Target: a YdhG-like domain-containing protein from Bacteroidota, possibly a single domain of it: MNNQVTEYIENAPIEQKEMMKIIRELIHQNVPNLIEEFKWNRPVFKTTKDFAYFQVNKNYLTLGFSMDIDKIIDPKNKLEGTGKTMRHIKLKHTTEIDRTELKTWFLAITNN

Starting binder, a 94-residue minibinder: MSKEEARKGFRELWEELSPEQKEDIKRLLKMLRAARRKSKFFDSLSPSKKEFVRDFLAAIEAKDLDRAYFIFRVQGYDLDEEQFERFVNFFLAE

A model of the two together, with the target as the first chain:
């Protein structure tokens, strides 16, 4: 657990804080050899490459994805972004977190 | 790519940007130029902002556009990849 990542989460507004706690735990549970970094004022998650990041906004949390994003199966079309290398989702409430879906996405992009 | 082509691409990009995006890009260009020139303005930036600018500048100068775009998006800048490439081409052509 990176102390600067913990501080970023604890200083966030209540809804974004709770969402980041849930997703952070999910990443740790499903991604072996995970490294947490705090870079460019944001939590960044890495294995062999950076694969995800958090960005707190006033009314939502951005969860970003990079690394092998073409392996994500997103039948509900939740992912935003148009390029080759990155996607993201914007989450407003903890009830929007589909744990099974995110687990599947993290496993796919980290090759687990 | 020629300087003329890069400038044309940036002018077209500029017309696509919101006022907020324009301000963000103006500030980013100022910081990048300050870092490249090693000016006192760059030295006055917060440690976290220096880290961002150094890492971002190093990535674009190395032409590692995937890493540069990741840094750019993590920092909160809001251009798509095609717009981002036009921005980088402009800066590199300066």
């Amino acid at each position: 657990m990176n102390n600067q990542v913990t501080e970023y989460i604890e200083n966030a507004p209540i809804e974004q804080k709770e969402m980041m706690k849930i997703i952070r735990e999910l990443i740790h549970q499903n991604v072996p050899n995970l490294i947490e970094e705090f870079k460019w004022n944001r939590p960044v998650f890495k294995t062999t490459k950076d694969f995800a990041y958090f960005q707190v906004n006033k009314n939502y949390l951005t969860l970003g994805f990079s690394m092998d994003i073409d392996k994500i199966i997103d039948p509900k079309n939740k992912l935003e972004g148009t390029g080759k290398t990155m996607r993201h989702i914007k989450l407003k409430h903890t009830t929007e977190i589909d744990r099974t879906e995110l687990k599947t996405w993290f496993l796919a992009i980290t090759n687990n | 790519m020629s300087k003329e082509e890069a400038r044309k691409g940036f002018r077209e990009l500029w017309e696509e940007l919101s006022p907020e995006q324009k301000e963000d890009i103006k500030r980013l260009l100022k910081m990048l130029r300050a870092a490249r020139r090693k000016s006192k303005f760059f030295d006055s930036l917060s440690p976290s902002k220096k880290e961002f600018v150094r890492d971002f500048l190093a990535a674009i100068e190395a032409k590692d556009l995937d890493r540069a775009y990741f840094i750019f998006r993590v920092q909160g800048y809001d251009l798509d990849e095609e717009q981002f490439e036009r921005f980088v081409n402009f800066f590199l052509a300066e």

All structures and binding effects here are computed predictions, not experimental findings.

## Round 1: Y69K

Binder Y69, on helix 5, rests against target M86. Does binding go down after Y69K?

Prediction: Yes, it goes down, and the starting design remains the template, the best design so far. K69 only grazes M86, and binder E81 loses its hydrogen bonds to target T85. A charged, flexible chain probably covers methionine less well than a ring does.

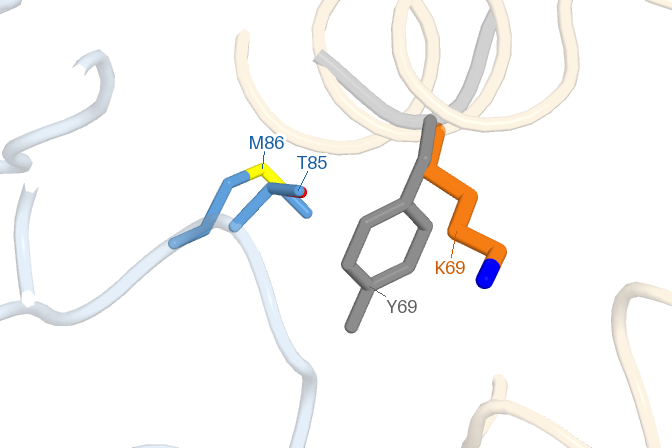
Y69K beside target T85 and M86, with the old side chain gray, the new one orange and target residues blue. Here and below, any dashes link polar atoms that lie close in one sampled model; some don't hold up in repeat predictions, and the text doesn't count them.

## Round 2: Y69N/E81Y

Binder Y69 touches target M86, while binder E81, on helix 6, contacts the target's G83–T85 loop. How does Y69N/E81Y affect complex formation?

Prediction: Complex formation is disfavoured. N69 still touches M86; Y81 keeps G83 and makes a backbone hydrogen bond to target T82, but loses K84 and T85. Either mutation could be responsible.

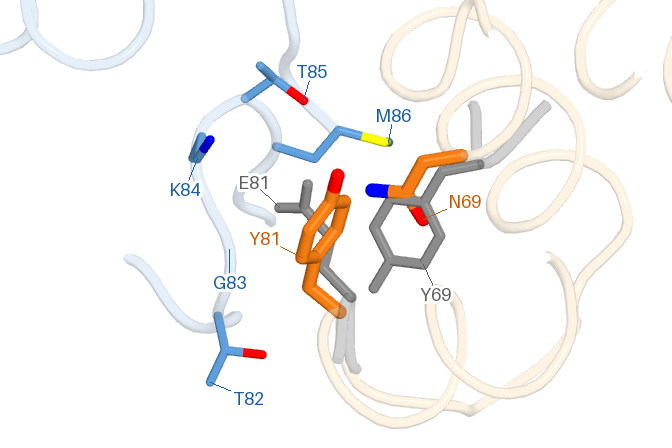
Y69N/E81Y with target residues T82 through M86.

## Round 3: I71L

Binder I71, on helix 5, packs against target W40. Does binding get worse or better with I71L?

Prediction: Much worse, most likely. No reliable bound structure emerges. Leucine is just as hydrophobic but branches differently, so the fit here may depend on exact shape.

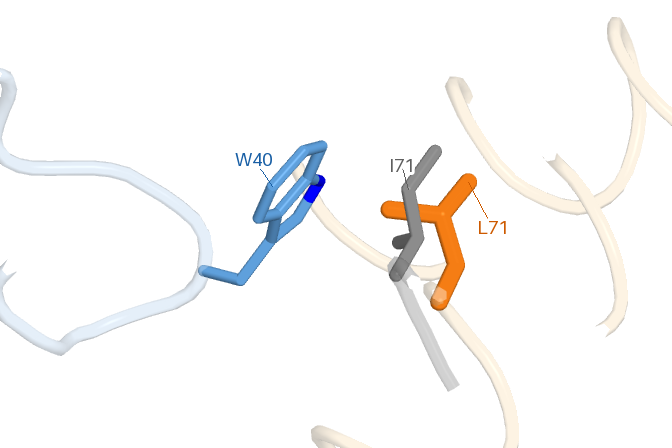
I71L next to target W40.

## Round 4: Q75G

Binder Q75, on helix 5, makes a backbone hydrogen bond to target R42. Is Q75G worth synthesizing for tighter binding?

Prediction: Yes, likely worth it, and it becomes the template. G75 only brushes target W40 and R42, while binder F70 loses target Y53 and binder E81 stops packing on target T85. These contacts do not explain the gain; perhaps removing the side chain relieves crowding.

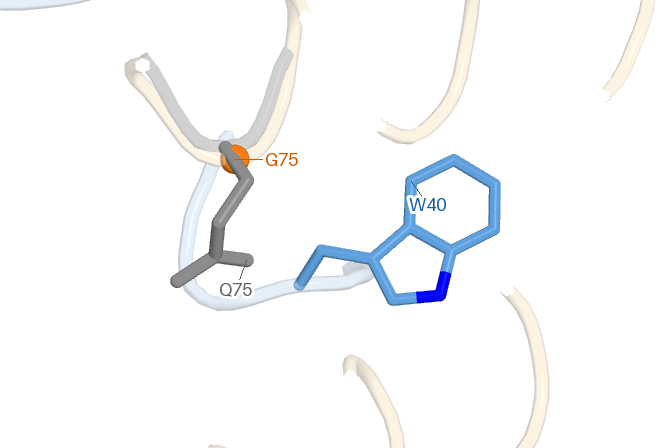
Q75G near target W40.

## Round 5: D55I/R73W

Binder D55, on helix 4, touches and hydrogen-bonds to target W40; binder R73, on helix 5, lies against target M86. How does D55I/R73W compare with the template?

Prediction: It binds far worse, with no dependable docking arrangement. Isoleucine cannot replace the aspartate's hydrogen bond, and tryptophan may be too bulky, but their effects cannot be separated.

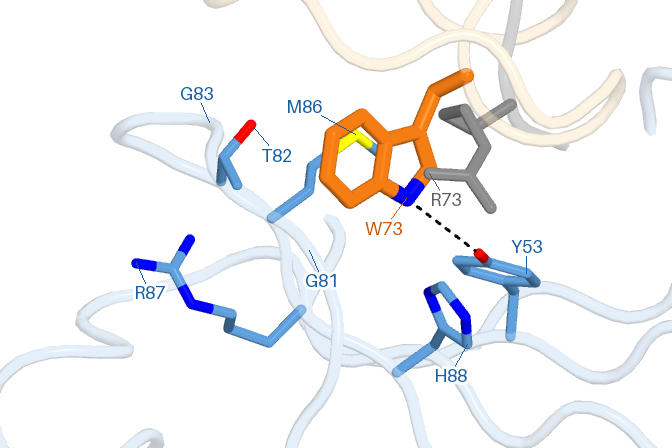
R73W among target residues including Y53, M86 and H88.

## Round 6: D66R/E81F

Binder D66, on helix 5, touches target T85. Binder E81 touches target G83 and hydrogen-bonds to the backbone of target K84. Does D66R/E81F undermine what the template does well?

Prediction: No, it builds on it, and both mutations carry forward. R66 keeps T85 and adds a salt bridge to target D68. F81 keeps G83 and makes a backbone hydrogen bond to target T82. Binder F70 regains target Y53, and binder R67 pairs with target D50. Reversing the charge near D68 plausibly helps, though neither mutation is tested alone.

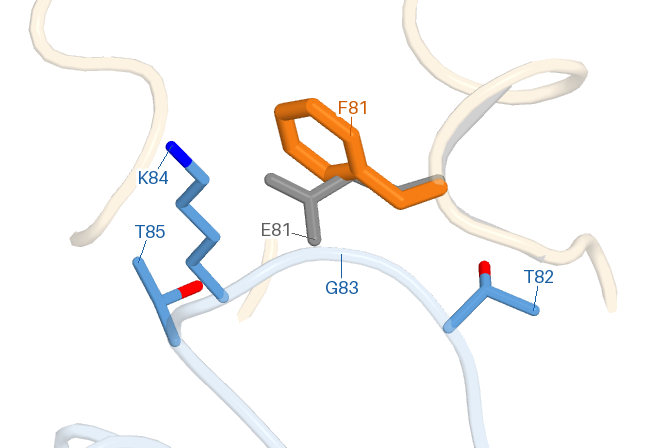
E81F against target T82, G83, K84 and T85.

## Round 7: R73K/F81L

Binder R73 meets target M86, and binder F81 meets target T82 and G83. Does binding drop after R73K/F81L?

Prediction: Yes, it drops. K73 retains M86, and L81 keeps the backbone hydrogen bond but leaves G83. Binder E51 loses target K39, and binder E82 loses its hydrogen bond to target T82. The loss may be spread over several sites.

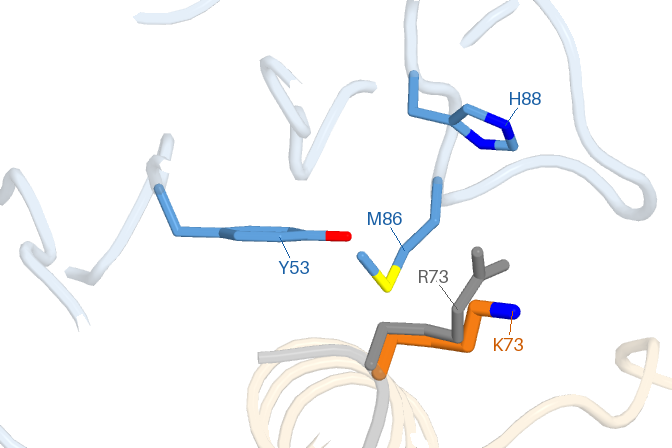
R73K with target Y53, M86 and H88.

## Round 8: R67D/Y69H

Binder R67, on helix 5, forms a salt bridge with target D50 despite lying near positively charged target K39. Binder Y69 covers target M86. What does R67D/Y69H do to complex formation?

Prediction: Complex formation is strongly disfavoured, and the binder finds no convincing placement. Aspartate would probably repel D50, and the more polar histidine may also suit M86 poorly.

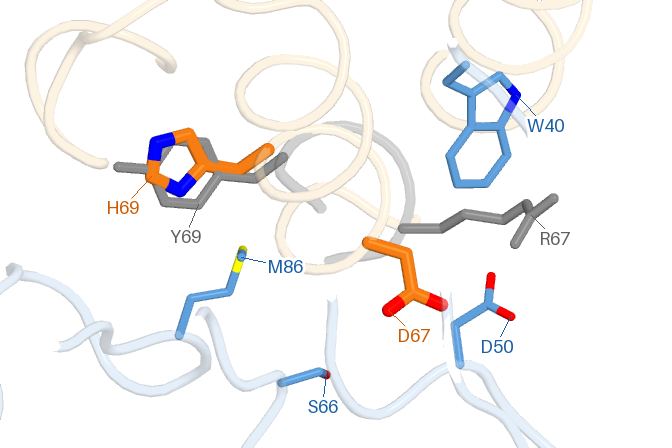
R67D/Y69H laid onto the earlier design's pose, with target W40, D50, S66 and M86.

## Round 9: L13M/V74A

Binder L13, on helix 1, has no steady target contact; binder V74, on helix 5, packs against target W40, R42 and Y53. Is binding worse or better with L13M/V74A?

Prediction: Better, most likely, and this becomes the template. A74 keeps W40 and Y53 and makes a backbone hydrogen bond to R42. Its smaller size may let the helix settle closer. M13 still makes no lasting contact, but could contribute through the binder's fold.

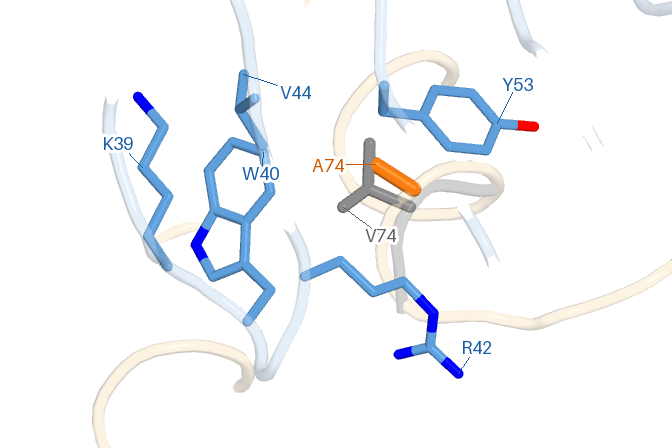
V74A among target K39, W40, R42, V44 and Y53.

## Round 10: F81S

Binder F81 lies on target G83 and makes a backbone hydrogen bond to target T82. Is F81S worth making for tighter binding?

Prediction: Probably not; binding looks about the same, and F81 stays. S81 keeps the backbone bond and adds hydrogen bonds to T82 and the G83 backbone. These polar contacts may offset the lost ring packing.

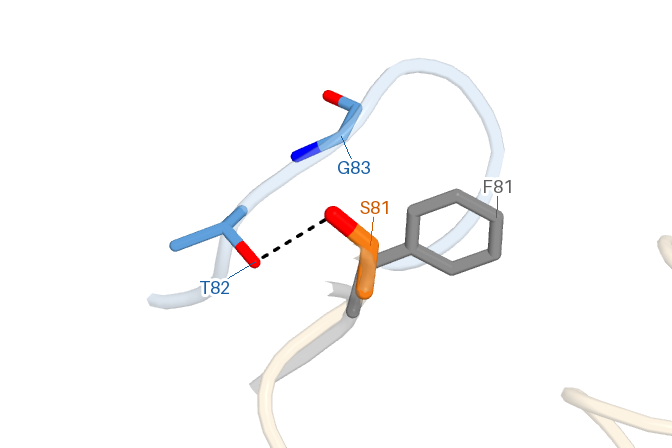
F81S beside target T82 and G83.

## Round 11: R73Y

Binder R73 now lies across target Y53 and M86. How does R73Y compare with the template?

Prediction: It binds worse. Y73 keeps both partners, reaches target R87 and H88, and hydrogen-bonds to H88. However, binder S48 loses its hydrogen bond to target N41, and binder D80 and F81 lose their hold on target T82. The rigid ring may shift the binder, gaining locally at a cost elsewhere.

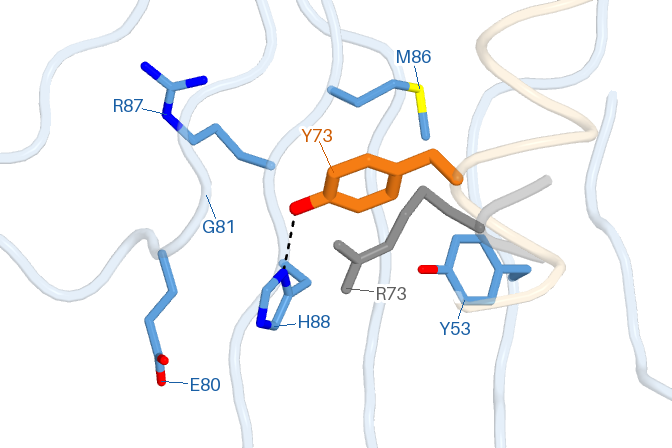
R73Y with target residues including Y53, M86, R87 and H88.

## Round 12: I71Y/A74G

Binder I71 and A74 both touch target W40, and A74 also meets target Y53 and R42. Does I71Y/A74G undermine the template's strengths?

Prediction: Yes, severely, leaving no trustworthy model of the complex. Tyrosine may crowd a site where even leucine fares badly, while glycine removes a packing methyl group and could loosen the helix.

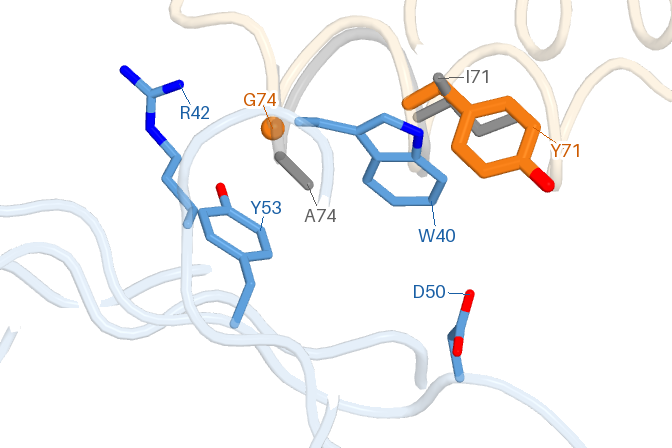
I71Y/A74G laid onto the earlier design's pose, with target W40, R42, D50 and Y53.

## Round 13: S48V/R73Y

Binder S48, on helix 4, hydrogen-bonds to target N41, and binder R73 rests on target Y53 and M86. Does binding fall after S48V/R73Y?

Prediction: Yes, it falls sharply. V48 touches target W40 and N41 without a hydrogen bond, Y73 repeats its round 11 contacts, and binder F81 loses target T82 and G83. The drop exceeds that of R73Y alone, suggesting that valine adds a penalty, perhaps by placing a branched, nonpolar group against asparagine.

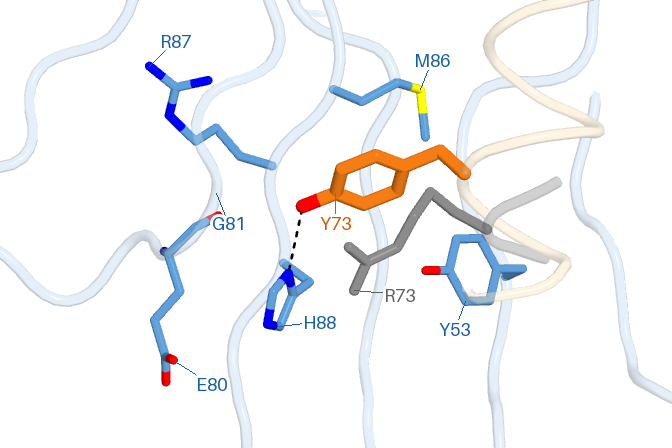
R73Y in the double mutant, near target Y53, M86, R87 and H88.

## Round 14: E51Q/F70Y

Binder E51, on helix 4, touches target K39 and W40. Binder F70, on helix 5, nestles among target W40, V44, D50, F51, A52, Y53, S66 and M86. How does complex formation respond to E51Q/F70Y?

Prediction: It is strongly disfavoured, with no credible binding position. The enclosed pocket may lack room for a hydroxyl group, and glutamine also removes a negative charge near K39.

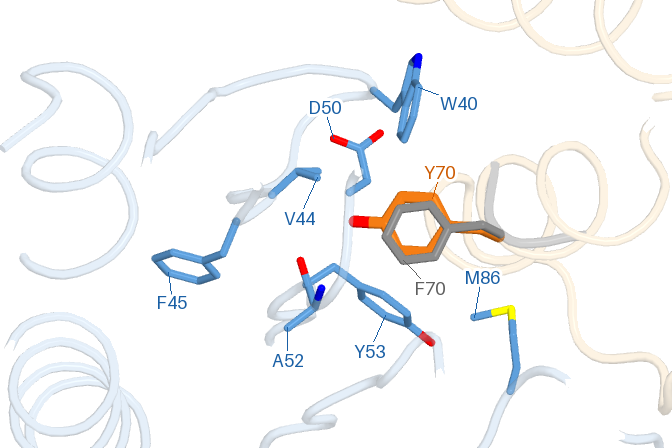
F70Y laid onto the earlier design's pose, among target residues including W40, V44, D50, Y53 and M86.

## Round 15: Y69D

Binder Y69 still sits on target M86. Does Y69D make binding worse or better?

Prediction: Much worse, most likely. D69 still touches M86, but binder R73 loses target Y53, and binder F81 rearranges its contacts with the target's T82 loop. A short, charged side chain is probably a poor partner for nonpolar methionine.

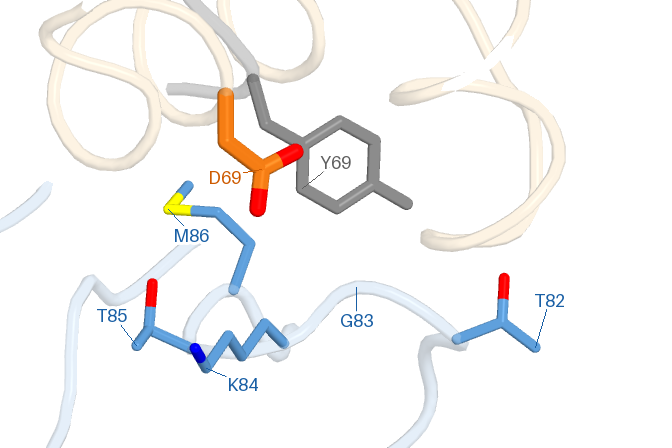
Y69D near target residues T82 through M86.

## Round 16: Y69F/E82L

Binder Y69 contacts target M86, and binder E82, on helix 6, hydrogen-bonds to target T82. Is Y69F/E82L worth synthesizing to tighten binding?

Prediction: Probably not; binding looks essentially unchanged, so the template stays. F69 keeps M86, L82 has no persistent target contact, and binder R73 gains a hydrogen bond to target H88. The ring at 69 seems to matter more than its hydroxyl, although the mutations could be offsetting each other.

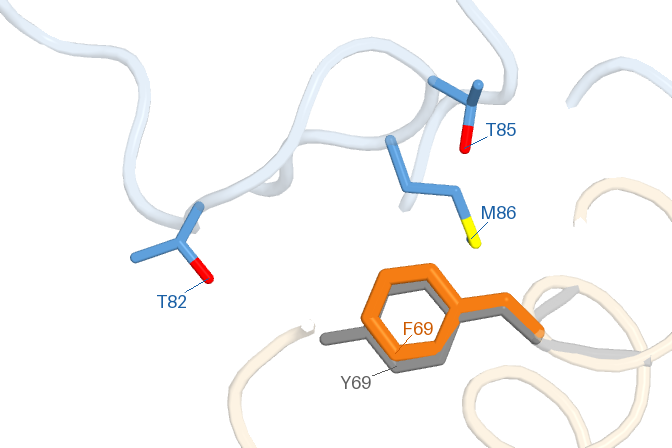
Y69F with target T82, T85 and M86.

## Round 17: R67E/R73N

Binder R67 pairs with target D50, while binder R73 spans target Y53 and M86. How does R67E/R73N measure up to the template?

Prediction: It binds far worse, and its placement on the target is uncertain. As in round 8, an acid would face D50. Asparagine may also be too short to replace arginine's packing.

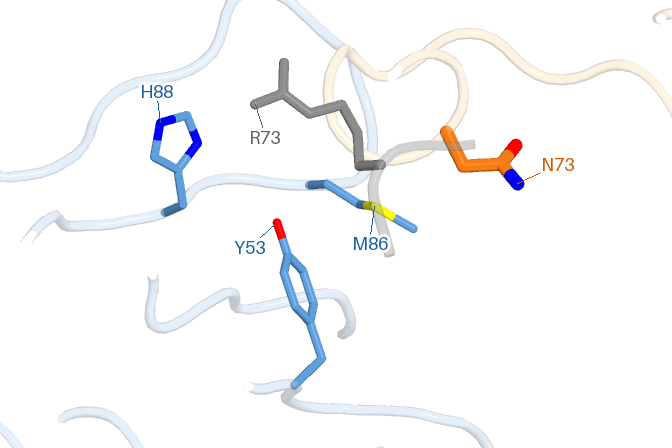
R73N near target Y53, M86 and H88.

## Round 18: D55L/R66K

Binder D55 hydrogen-bonds to target W40; binder R66 pairs with target D68 and touches target T85. Does D55L/R66K undermine what the template achieves?

Prediction: Yes, badly, and no reliable complex emerges. Lysine preserves the charge, whereas leucine gives up the W40 hydrogen bond, as isoleucine does in round 5. That casts suspicion on D55L without clearing R66K.

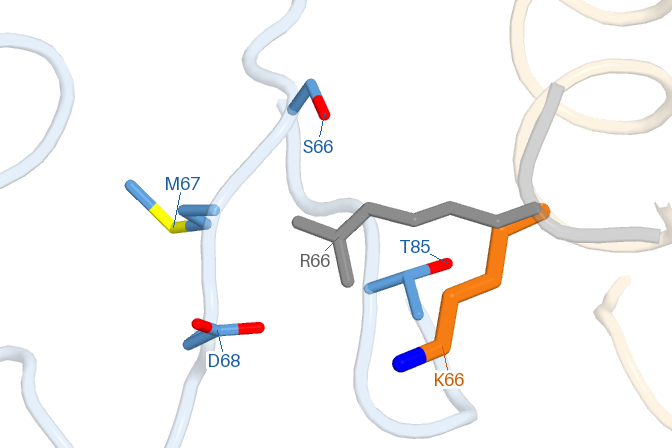
R66K laid onto the earlier design's pose, with target S66, M67, D68 and T85.

## What this target wants

The best design comes from round 9, carries L13M/D66R/V74A/Q75G/E81F, and is predicted to bind far better than the starting binder.

Final sequence: MSKEEARKGFREMWEELSPEQKEDIKRLLKMLRAARRKSKFFDSLSPSKKEFVRDFLAAIEAKDLRRAYFIFRAGGYDLDFEQFERFVNFFLAE

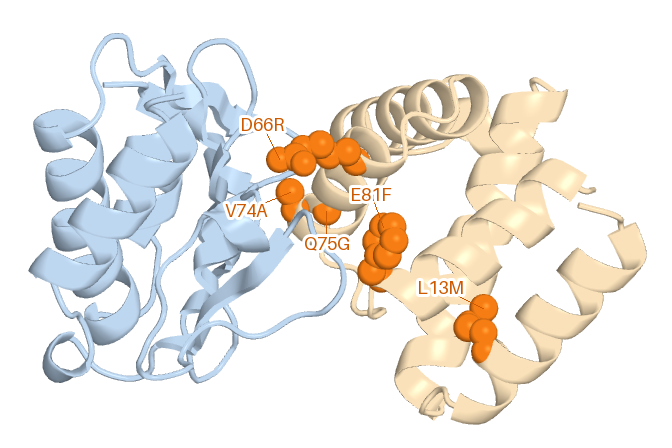
The final complex, with the target pale blue, the binder pale orange and side chains that differ from the start as orange spheres.

The predictions favour an interface centred on binder helix 5. Binder F70 fills the pocket lined by target W40, V44, Y53 and M86, with isoleucine at 71 against W40 and small residues at 74 and 75. Target M86 appears to prefer a tyrosine or phenylalanine ring at binder 69 and arginine at 73.

Around this core, the models favour arginines at binder 66 and 67, facing target D68 and D50. On helix 4, binder E51, F52 and D55 gather around target W40, with D55 hydrogen-bonding to it and binder S48 to target N41. Binder 81 is more flexible, accepting phenylalanine or serine at the target's T82 loop.

Single mutations argue against leucine at binder 71, lysine or aspartate at 69, and tyrosine at 73. Paired mutations warn, less conclusively, against acids at 67, nonpolar residues at 48 or 55, and tyrosine at 70.